The target is a DUF4274 domain-containing protein from Luteibacter.

Target sequence: MHPDLTPDMPRSELHERLHDHNWDDGVALPQAVLDHANCDLPLALDAFWLADAYEALLGGIETTPFNAERLAFGRELAQRILAGHYPRTMTGFHPPLSRVQRYTFAKLGLPSIFLDDIPRAE

Starting antibody Fv, with the heavy chain (HC) and light chain (LC) each numbered sequentially: VH: QVHLEESGGGLVKPGGSLRLSCVASGFTFSDHYMSWIRQAPGKGLEWLSYISRSSSSSSNADSMKGRFTISRDNARSSLYLQVHSLRVEDTAVYYCARGSPLGILHLGRLAHWGQGTLVTVSS VL: QSALTQPPSASGTPGQRVTISCSGSSSNIRHFQVHWYQQLPGTAPKLLIYSNDDRPSGVPDRFSGSRSGTSASLAISGLRSEDEADYYCAAYDFLAFITVFGTGTKVTVL

The two are predicted to dock like this:
């Protein structure tokens, strides 16, 4: 377990840690969030967009020593999401995309699971 | 009229090499991803390789890595497959196919195919 | 890396409906578009259905496709003797970064 996380940490705190994370520090904390028992599909999708993980799916970006760890993280995260690893919960998710960006990603073939809203329960 | 014509097949001994060519006409060749597919006698289709419009990216099936190299010459409207270290199992008809302009996630949409060139690997 | 699985054969009499299944996985059919190819004996494959259910110009509407879950299906209604051919599904596989073809189905018209 990453030293900043506890086994019973609630999803809301995992979310805060993920959004406060400086990605220049690497992927260890984000990976621990995604491995945590309380991580759900909305949080995994949140990490997907924070990490620009679409780059690992679409290609066209050259792997360098500076981006290799993040690209590998993004590829594994995409694989987990597409495989149905994370439970779909009531917490909701709205991808951080404009209508034009969403349309463009859809035209490029990005799967709809990354593009669609997940409804939130009150 | 879209036309794709493969050439460069023939009889070759195991361990040999061939360079397959595909000449395109009737469309703007440089606007399209291009692919090579093969079919062994009596067997199914096997996707081998693709190349992007500007050759900036390409990929091969895992079984072909290190032995097959895809390339293109947009000025000559031509696609190539260099095949090395040929084995009897590489005996097949080799097809070139025009892919989608929309990118890698659309690779399986192959709207136009050539008639193929036969490669026979036999001692 | 896995091929998409199809039954090796299917048959029907003229006028009947034949369906061909194509089984994949979460790395391909679950999330990516499925295309279908018809290969008449001695000829190159021809694109028959693209993007799950769209027909290219010149393909009659008795050919239809669908996708559900990790599987896809091609249906041939009003079966005719000229439909006797091999049929292949295809989809992009994000784990392999390539297109994978199905194992192929020979359709026989009885």
């Amino acid at each position: 377990m990453h030293p900043d996380l506890t086994p019973d940490m609630p999803r809301s705190e995992l979310h805060e840690r993920l959004h406060d994370h400086n990605w220049d520090d690497g992927v260890a904390l984000p990976q621990a969030v995604l491995d945590h028992a309380n991580c759900d599909l909305p949080l995994a999708l949140d990490a997907f967009w924070l990490a620009d993980a679409y780059e690992a799916l679409l290609g066209g970006i050259e792997t360098t020593p500076f981006n290799a760890e993040r690209l590998a993280f993004g590829r594994e995260l995409a694989q987990r999401i597409l495989a149905g690893h994370y439970p779909r919960t009531m917490t909701g998710f709205h991808p951080p995309l404009s209508r034009v960006q969403r349309y463009t990603f859809a035209k490029l073939g990005l799967p709809s699971i990354f593009l669609d809203d997940i409804p939130r329960a009150e | 009229q879209v036309h794709l014509e493969e050439s460069g097949g023939g009889l070759v001994k195991p361990g040999g090499s061939l360079r397959l060519s595909c000449v395109a006409s009737g469309f703007t060749f440089s606007d399209h991803y291009m692919s090579w597919i093969r079919q062994a006698p009596g067997k199914g289709l096997e996707w081998l390789s693709y190349i992007s419009r500007s050759s900036s990216s390409s990929s091969n099936a895992d079984s072909m890595k290190g032995r097959f190299t895809i390339s293109r010459d947009n000025a000559r409207s031509s696609l190539y497959l260099q095949v090395h270290s040929l084995r009897v199992e590489d005996t097949a008809v080799y097809y070139c196919a025009r892919g989608s302009p929309l990118g890698i996630l659309h690779l399986g949409r192959l709207a136009h195919w050539g008639q193929g060139t036969l490669v026979t690997v036999s001692s | 890396q896995s091929a998409l699985t199809q039954p090796p054969s299917a048959s029907g009499t003229p006028g009947q409906r034949v369906t061909i299944s194509c089984s994949g996985s979460s790395s391909n059919i679950r999330h990516f578009q499925v295309h279908w190819y018809q290969q008449l004996p001695g000829t190159a494959p021809k694109l028959l259905i693209y993007s799950n259910d769209d027909r290219p110009s010149g393909v009659p509407d008795r050919f239809s496709g669908s996708r559900s879950g990790t599987s896809a299906s091609l249906a041939i209604s009003g079966l005719r003797s000229e439909d006797e051919a091999d049929y292949y599904c295809a989809a992009y596989d994000f784990l392999a970064f390539i297109t994978v073809f199905g194992t192929g189905t020979k359709v026989t018209v009885l």

All structures and outcomes here are computed predictions, and none has been tested in the laboratory.

Q: The starting design is the first template. What does the mutation LC H31→Y do to it?

A: It is predicted to bind far worse. In the template, LC H31 in CDR-L1 hydrogen-bonds to the backbone of target L82 and rests against target L82 and P111. The variant has no reliable pose, so its contacts are unknown. Tyrosine is also aromatic, but its polar group lies farther out, and it probably cannot make the same bond from the same space. The template stays.

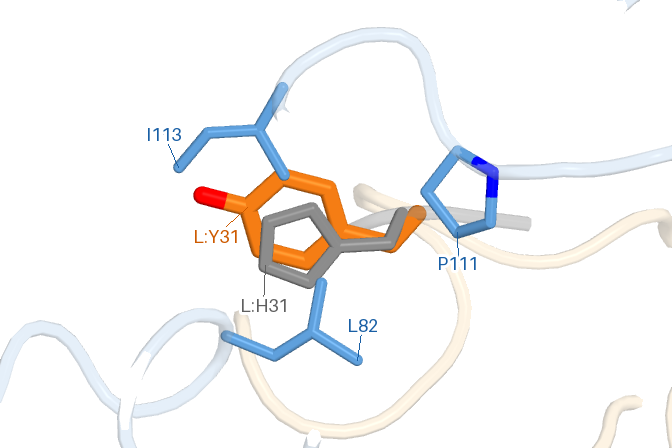
LC H31→Y beside target L82, P111 and I113, with the old side chain in gray, the new one in orange and the target's residues in blue. In every panel, a dashed line is a polar contact in that particular model; the text counts only contacts that most of the models share.

Q: How does LC H31→I fare?

A: It underperforms badly in silico, again without a dependable pose. Isoleucine could in principle suit the nonpolar surface of target L82 and P111, but its side chain cannot hydrogen-bond. Together with the tyrosine result, this suggests that the site favors both histidine's shape and its well-placed ring nitrogen. The mutation is dropped.

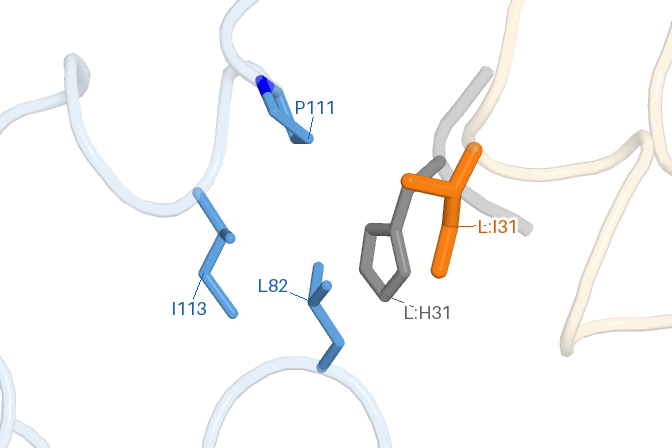
LC H31→I with target L82, P111 and I113.

Q: What happens when HC I104→L, HC H106→E and LC H31→V are combined?

A: The design ranks far lower, and the model cannot place it with confidence. In the template's CDR-H3, HC I104 lies against target L58, while HC H106 bonds to the backbone of target K107 and touches target L108. Leucine keeps the first position hydrophobic, but glutamate brings a charge to the second. Valine removes the bonding group of LC H31, which may be enough to explain the loss, although the three effects cannot be separated. None is kept.

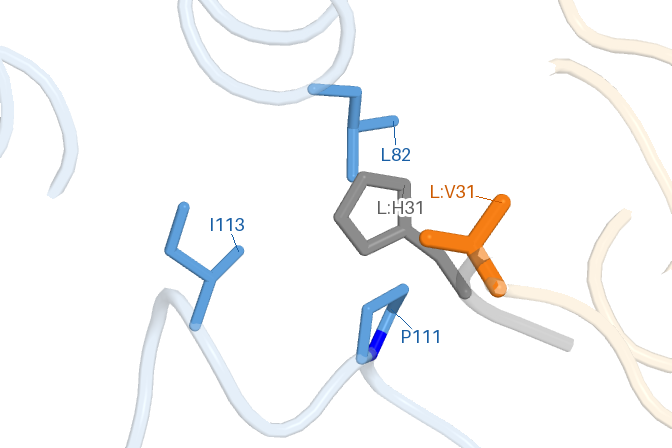
LC H31→V near target L82, P111 and I113.

Q: The next step makes HC L105→P, LC F32→L and LC F97→Y. What is the result?

A: The set is predicted to diminish binding, and no trustworthy pose emerges. In the template, HC L105 covers target L58 and G109, LC F32 meets target P111, and LC F97 in CDR-L3 leans on target R75. Proline shortens a hydrophobic side chain and constrains the loop, leucine gives up a flat ring that suits packing against proline, and tyrosine adds a hydroxyl. Any of these could be responsible. The template is unchanged.

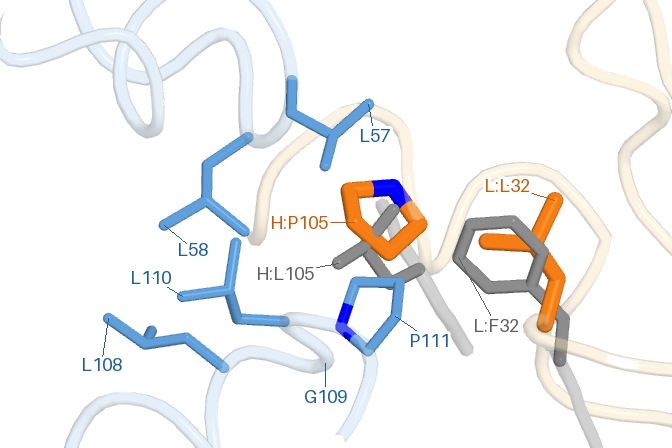
HC L105→P and LC F32→L among target residues including L58, G109 and P111.

Q: How do HC L102→I, LC S26→H and LC F32→Y compare with the template?

A: Together they are predicted to destabilize the complex severely, leaving the pose uncertain. HC L102 only grazes target K107 and L108 in the template, and LC S26 only grazes target L82. LC F32 has a firmer contact with target P111, where an added hydroxyl might be hard to accommodate. The change in branching at HC 102 or the added ring at LC 26 could also be the cause. All three are discarded.

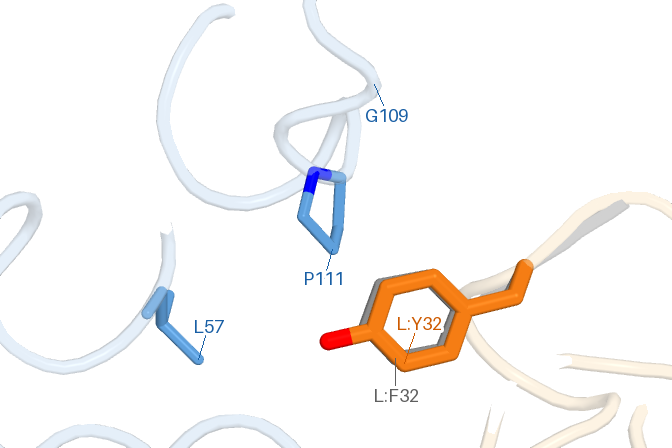
LC F32→Y, laid onto the template's pose, with target L57, G109 and P111.

Q: What about HC L102→Q, LC L95→I and LC F97→Y?

A: This variant ranks lower and lacks a convincing pose. Glutamine puts a polar group near target L108, isoleucine reshapes the side chain that rests on target Q79, and tyrosine extends the ring beside target R75. LC F97→Y has now appeared in two sets that underperform, but it is not tested alone and cannot be singled out. The template stays.

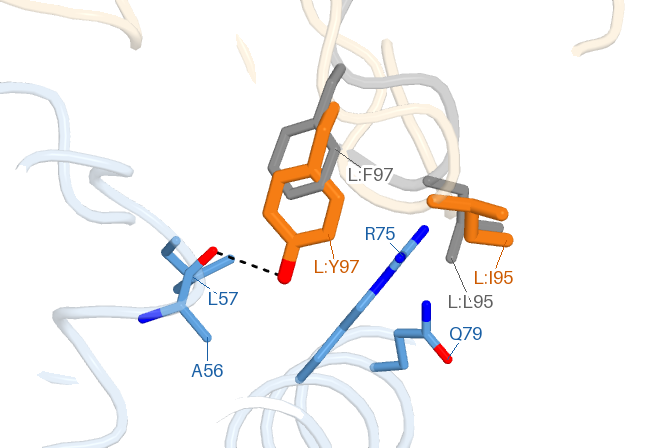
LC F97→Y and LC L95→I near target A56, L57, R75 and Q79.

Q: What follows from three CDR-L3 mutations, LC Y92→S, LC F94→Y and LC F97→K?

A: Predicted binding is far worse, with no pose to rely on. LC Y92 has no consistent target contact in the template, though its ring may support the loop. LC F94 sits against target Q79 and L82, where a hydroxyl might be awkward to bury. Lysine brings a positive charge to the position facing target R75, so repulsion is another plausible cause. The set is not retained.

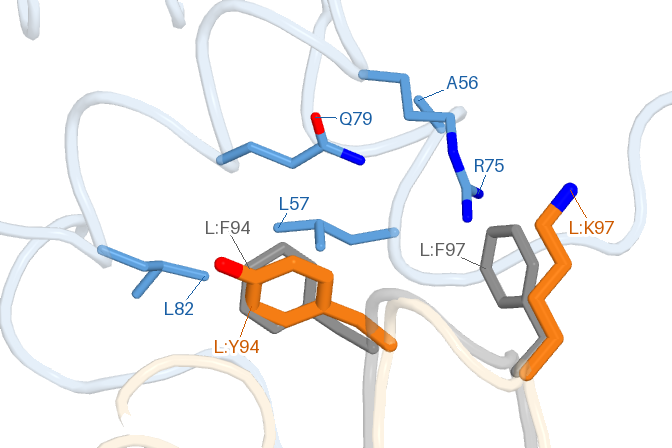
LC F94→Y and LC F97→K, laid onto the template's pose, with target residues including R75, Q79 and L82.

Q: What is the effect of LC S26→Y on its own?

A: It is predicted to boost binding. The small serine in CDR-L1 hardly reaches target L82, whereas tyrosine extends to target A83 and lies against it. Alanine's short side chain leaves room for a broad ring, so the gain likely comes from covering more of this helical surface. LC Y26 joins the template.

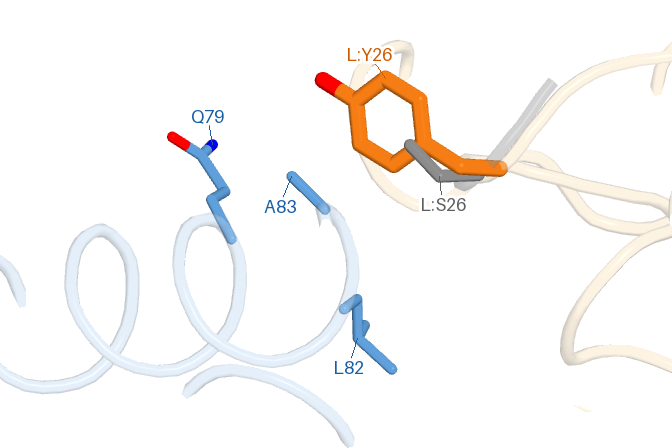
LC S26→Y beside target Q79, L82 and A83.

Q: How does that template respond to HC H106→L, LC I29→V and LC F97→D?

A: The variant outperforms it in silico. HC L106 gives up histidine's bond to the backbone of target K107 but keeps the contact with target L108, a natural partner for leucine. LC 29 has no lasting target contact before or after. LC D97 makes only slight contact with target R75, although its charge complements the arginine.

Elsewhere, HC L105 gains a contact with target L110, and LC F32 gains one with target L82. Closer hydrophobic packing and a better charge match may both help, but no single mutation can take the credit. All three are carried forward.

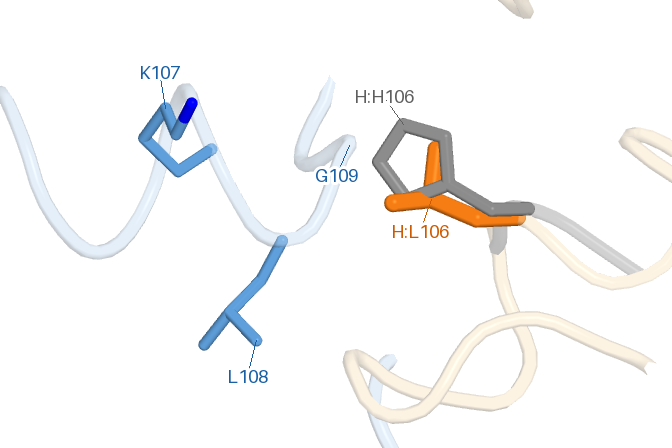
HC H106→L with target K107, L108 and G109.

Q: What does HC I104→P do in this background?

A: Proline is predicted to stabilize the complex. Like isoleucine, it rests on target L58, so the local contact does not explain the gain. Its ring restricts the backbone and may hold CDR-H3 in a favorable shape. Across the interface, LC Y92 gains a hydrogen bond to target R75, while HC L105 loses touch with target L110. This becomes the template, and in its model LC D97 forms a salt bridge with target R75.

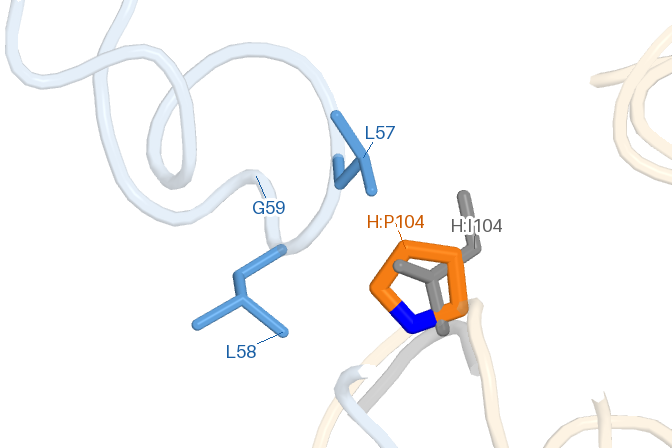
HC I104→P next to target L57, L58 and G59.

Q: How do HC L105→I, LC F32→R and LC D97→G perform together?

A: They rank far lower, and the pose becomes unreliable. In the template, HC L105 fits against target L57, L58 and G109, and isoleucine's different branching may spoil that fit. Arginine puts a charge where LC F32 covers nonpolar target L82 and P111. Glycine removes the salt bridge to target R75. Each is a credible cause, and none is kept.

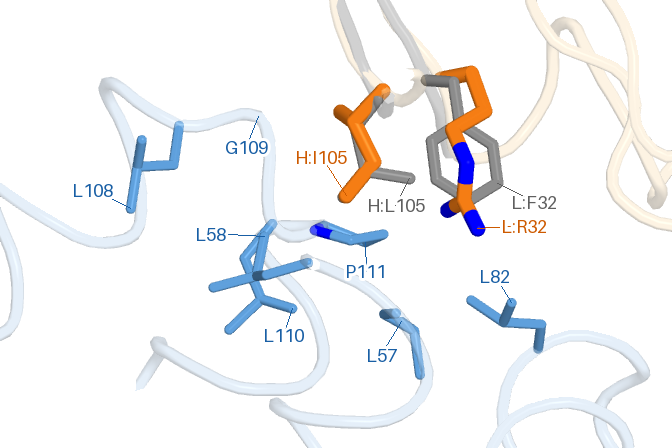
HC L105→I and LC F32→R, laid onto the template's pose, with target residues including L57, L58, L82 and P111.

Q: What happens with HC L106→W?

A: The design is predicted to bind far worse. Tryptophan keeps leucine's contact with target L108 and adds a hydrogen bond to that residue's backbone. LC F94 also gains a backbone bond to target Q79, and LC D97 gains packing against target R75.

However, HC P104 comes away from target L58, HC L105 from target G109, and LC Y26 from target L82. The bulky ring seems to unseat its neighbors, at a cost that the new bonds do not repay. HC L106 stays.

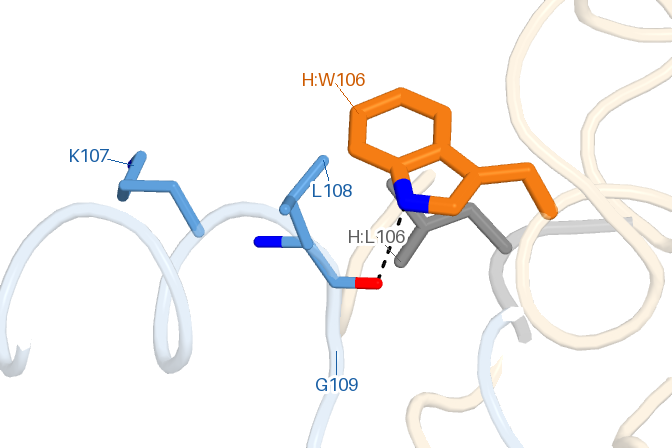
HC L106→W beside target K107, L108 and G109.

Q: What is the outcome of HC L105→H?

A: It underperforms by a wide margin in silico. Leucine covers target L57, L58 and G109, but histidine only brushes target L57, and the antibody shifts position. HC S52 and HC R53 now hydrogen-bond to target E62, with HC R53 also forming a salt bridge. Meanwhile HC P104 loses target L58, LC Y26 loses target L82, and LC H31 loses target I113. A polar ring appears poorly suited to this hydrophobic patch, and the template keeps its leucine.

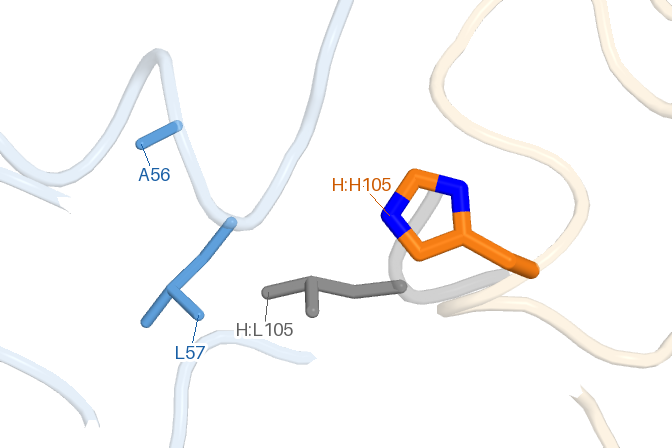
HC L105→H near target A56 and L57, with the old binder laid onto the new pose.

Q: How does LC F94→W fare?

A: It is predicted to diminish binding sharply. In the template, LC F94 nestles among target L57, R75, A78, Q79 and L82, with a backbone hydrogen bond to target R75. Tryptophan still touches target L57, R75 and L82 but loses the other contacts. The LC Y92 hydrogen bond and LC D97 salt bridge to target R75 also disappear. The larger ring probably cannot seat as well and displaces CDR-L3. The mutation is rejected.

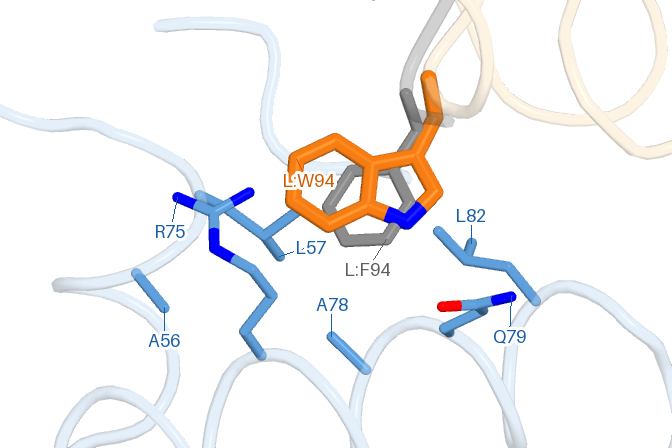
LC F94→W among target L57, R75, A78, Q79 and L82.

The best design overall carries HC I104→P, HC H106→L, LC S26→Y, LC I29→V and LC F97→D. It ranks far higher than the start, and its interface is predicted with confidence.

Final sequence: VH: QVHLEESGGGLVKPGGSLRLSCVASGFTFSDHYMSWIRQAPGKGLEWLSYISRSSSSSSNADSMKGRFTISRDNARSSLYLQVHSLRVEDTAVYYCARGSPLGPLLLGRLAHWGQGTLVTVSS VL: QSALTQPPSASGTPGQRVTISCSGSYSNVRHFQVHWYQQLPGTAPKLLIYSNDDRPSGVPDRFSGSRSGTSASLAISGLRSEDEADYYCAAYDFLADITVFGTGTKVTVL

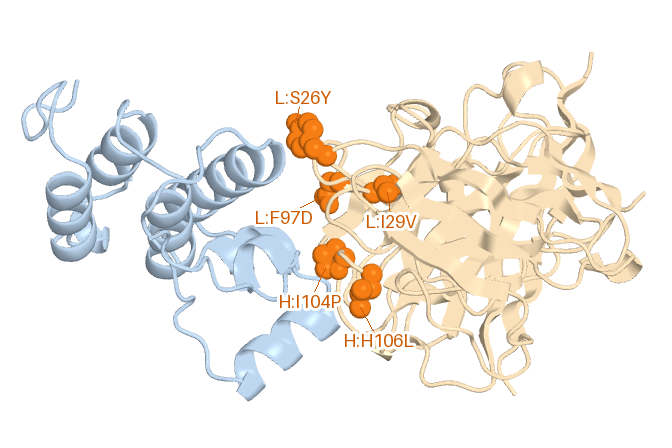
The whole final complex, with the target in pale blue, the binder in pale orange and the side chains that differ from the start as orange spheres.

Against this target, the predictions favor closely fitted hydrophobic side chains supported by a few polar bonds. In CDR-H3, they favor proline at HC 104 against target L58, leucine at HC 105 across target L57, L58 and G109, and leucines at HC 102 and 106 against target L108. In CDR-L1, they favor histidine at LC 31 for the backbone of target L82 and tyrosine at LC 26 to reach target A83, with LC F32 retained over target L82 and P111. In CDR-L3, LC F94 supplies the broadest packing, LC L95 rests on target Q79, and LC Y92 and LC D97 offer polar partners to target R75.

The clearest things to avoid are replacing LC H31 with tyrosine or isoleucine, putting a polar ring at HC 105, and enlarging HC 106 or LC 94 to tryptophan. Positive charge at LC 32 or LC 97 also looks unfavorable, though it appears only alongside other mutations. A new hydrogen bond is unlikely to improve predicted binding if the surrounding packing is lost to make it.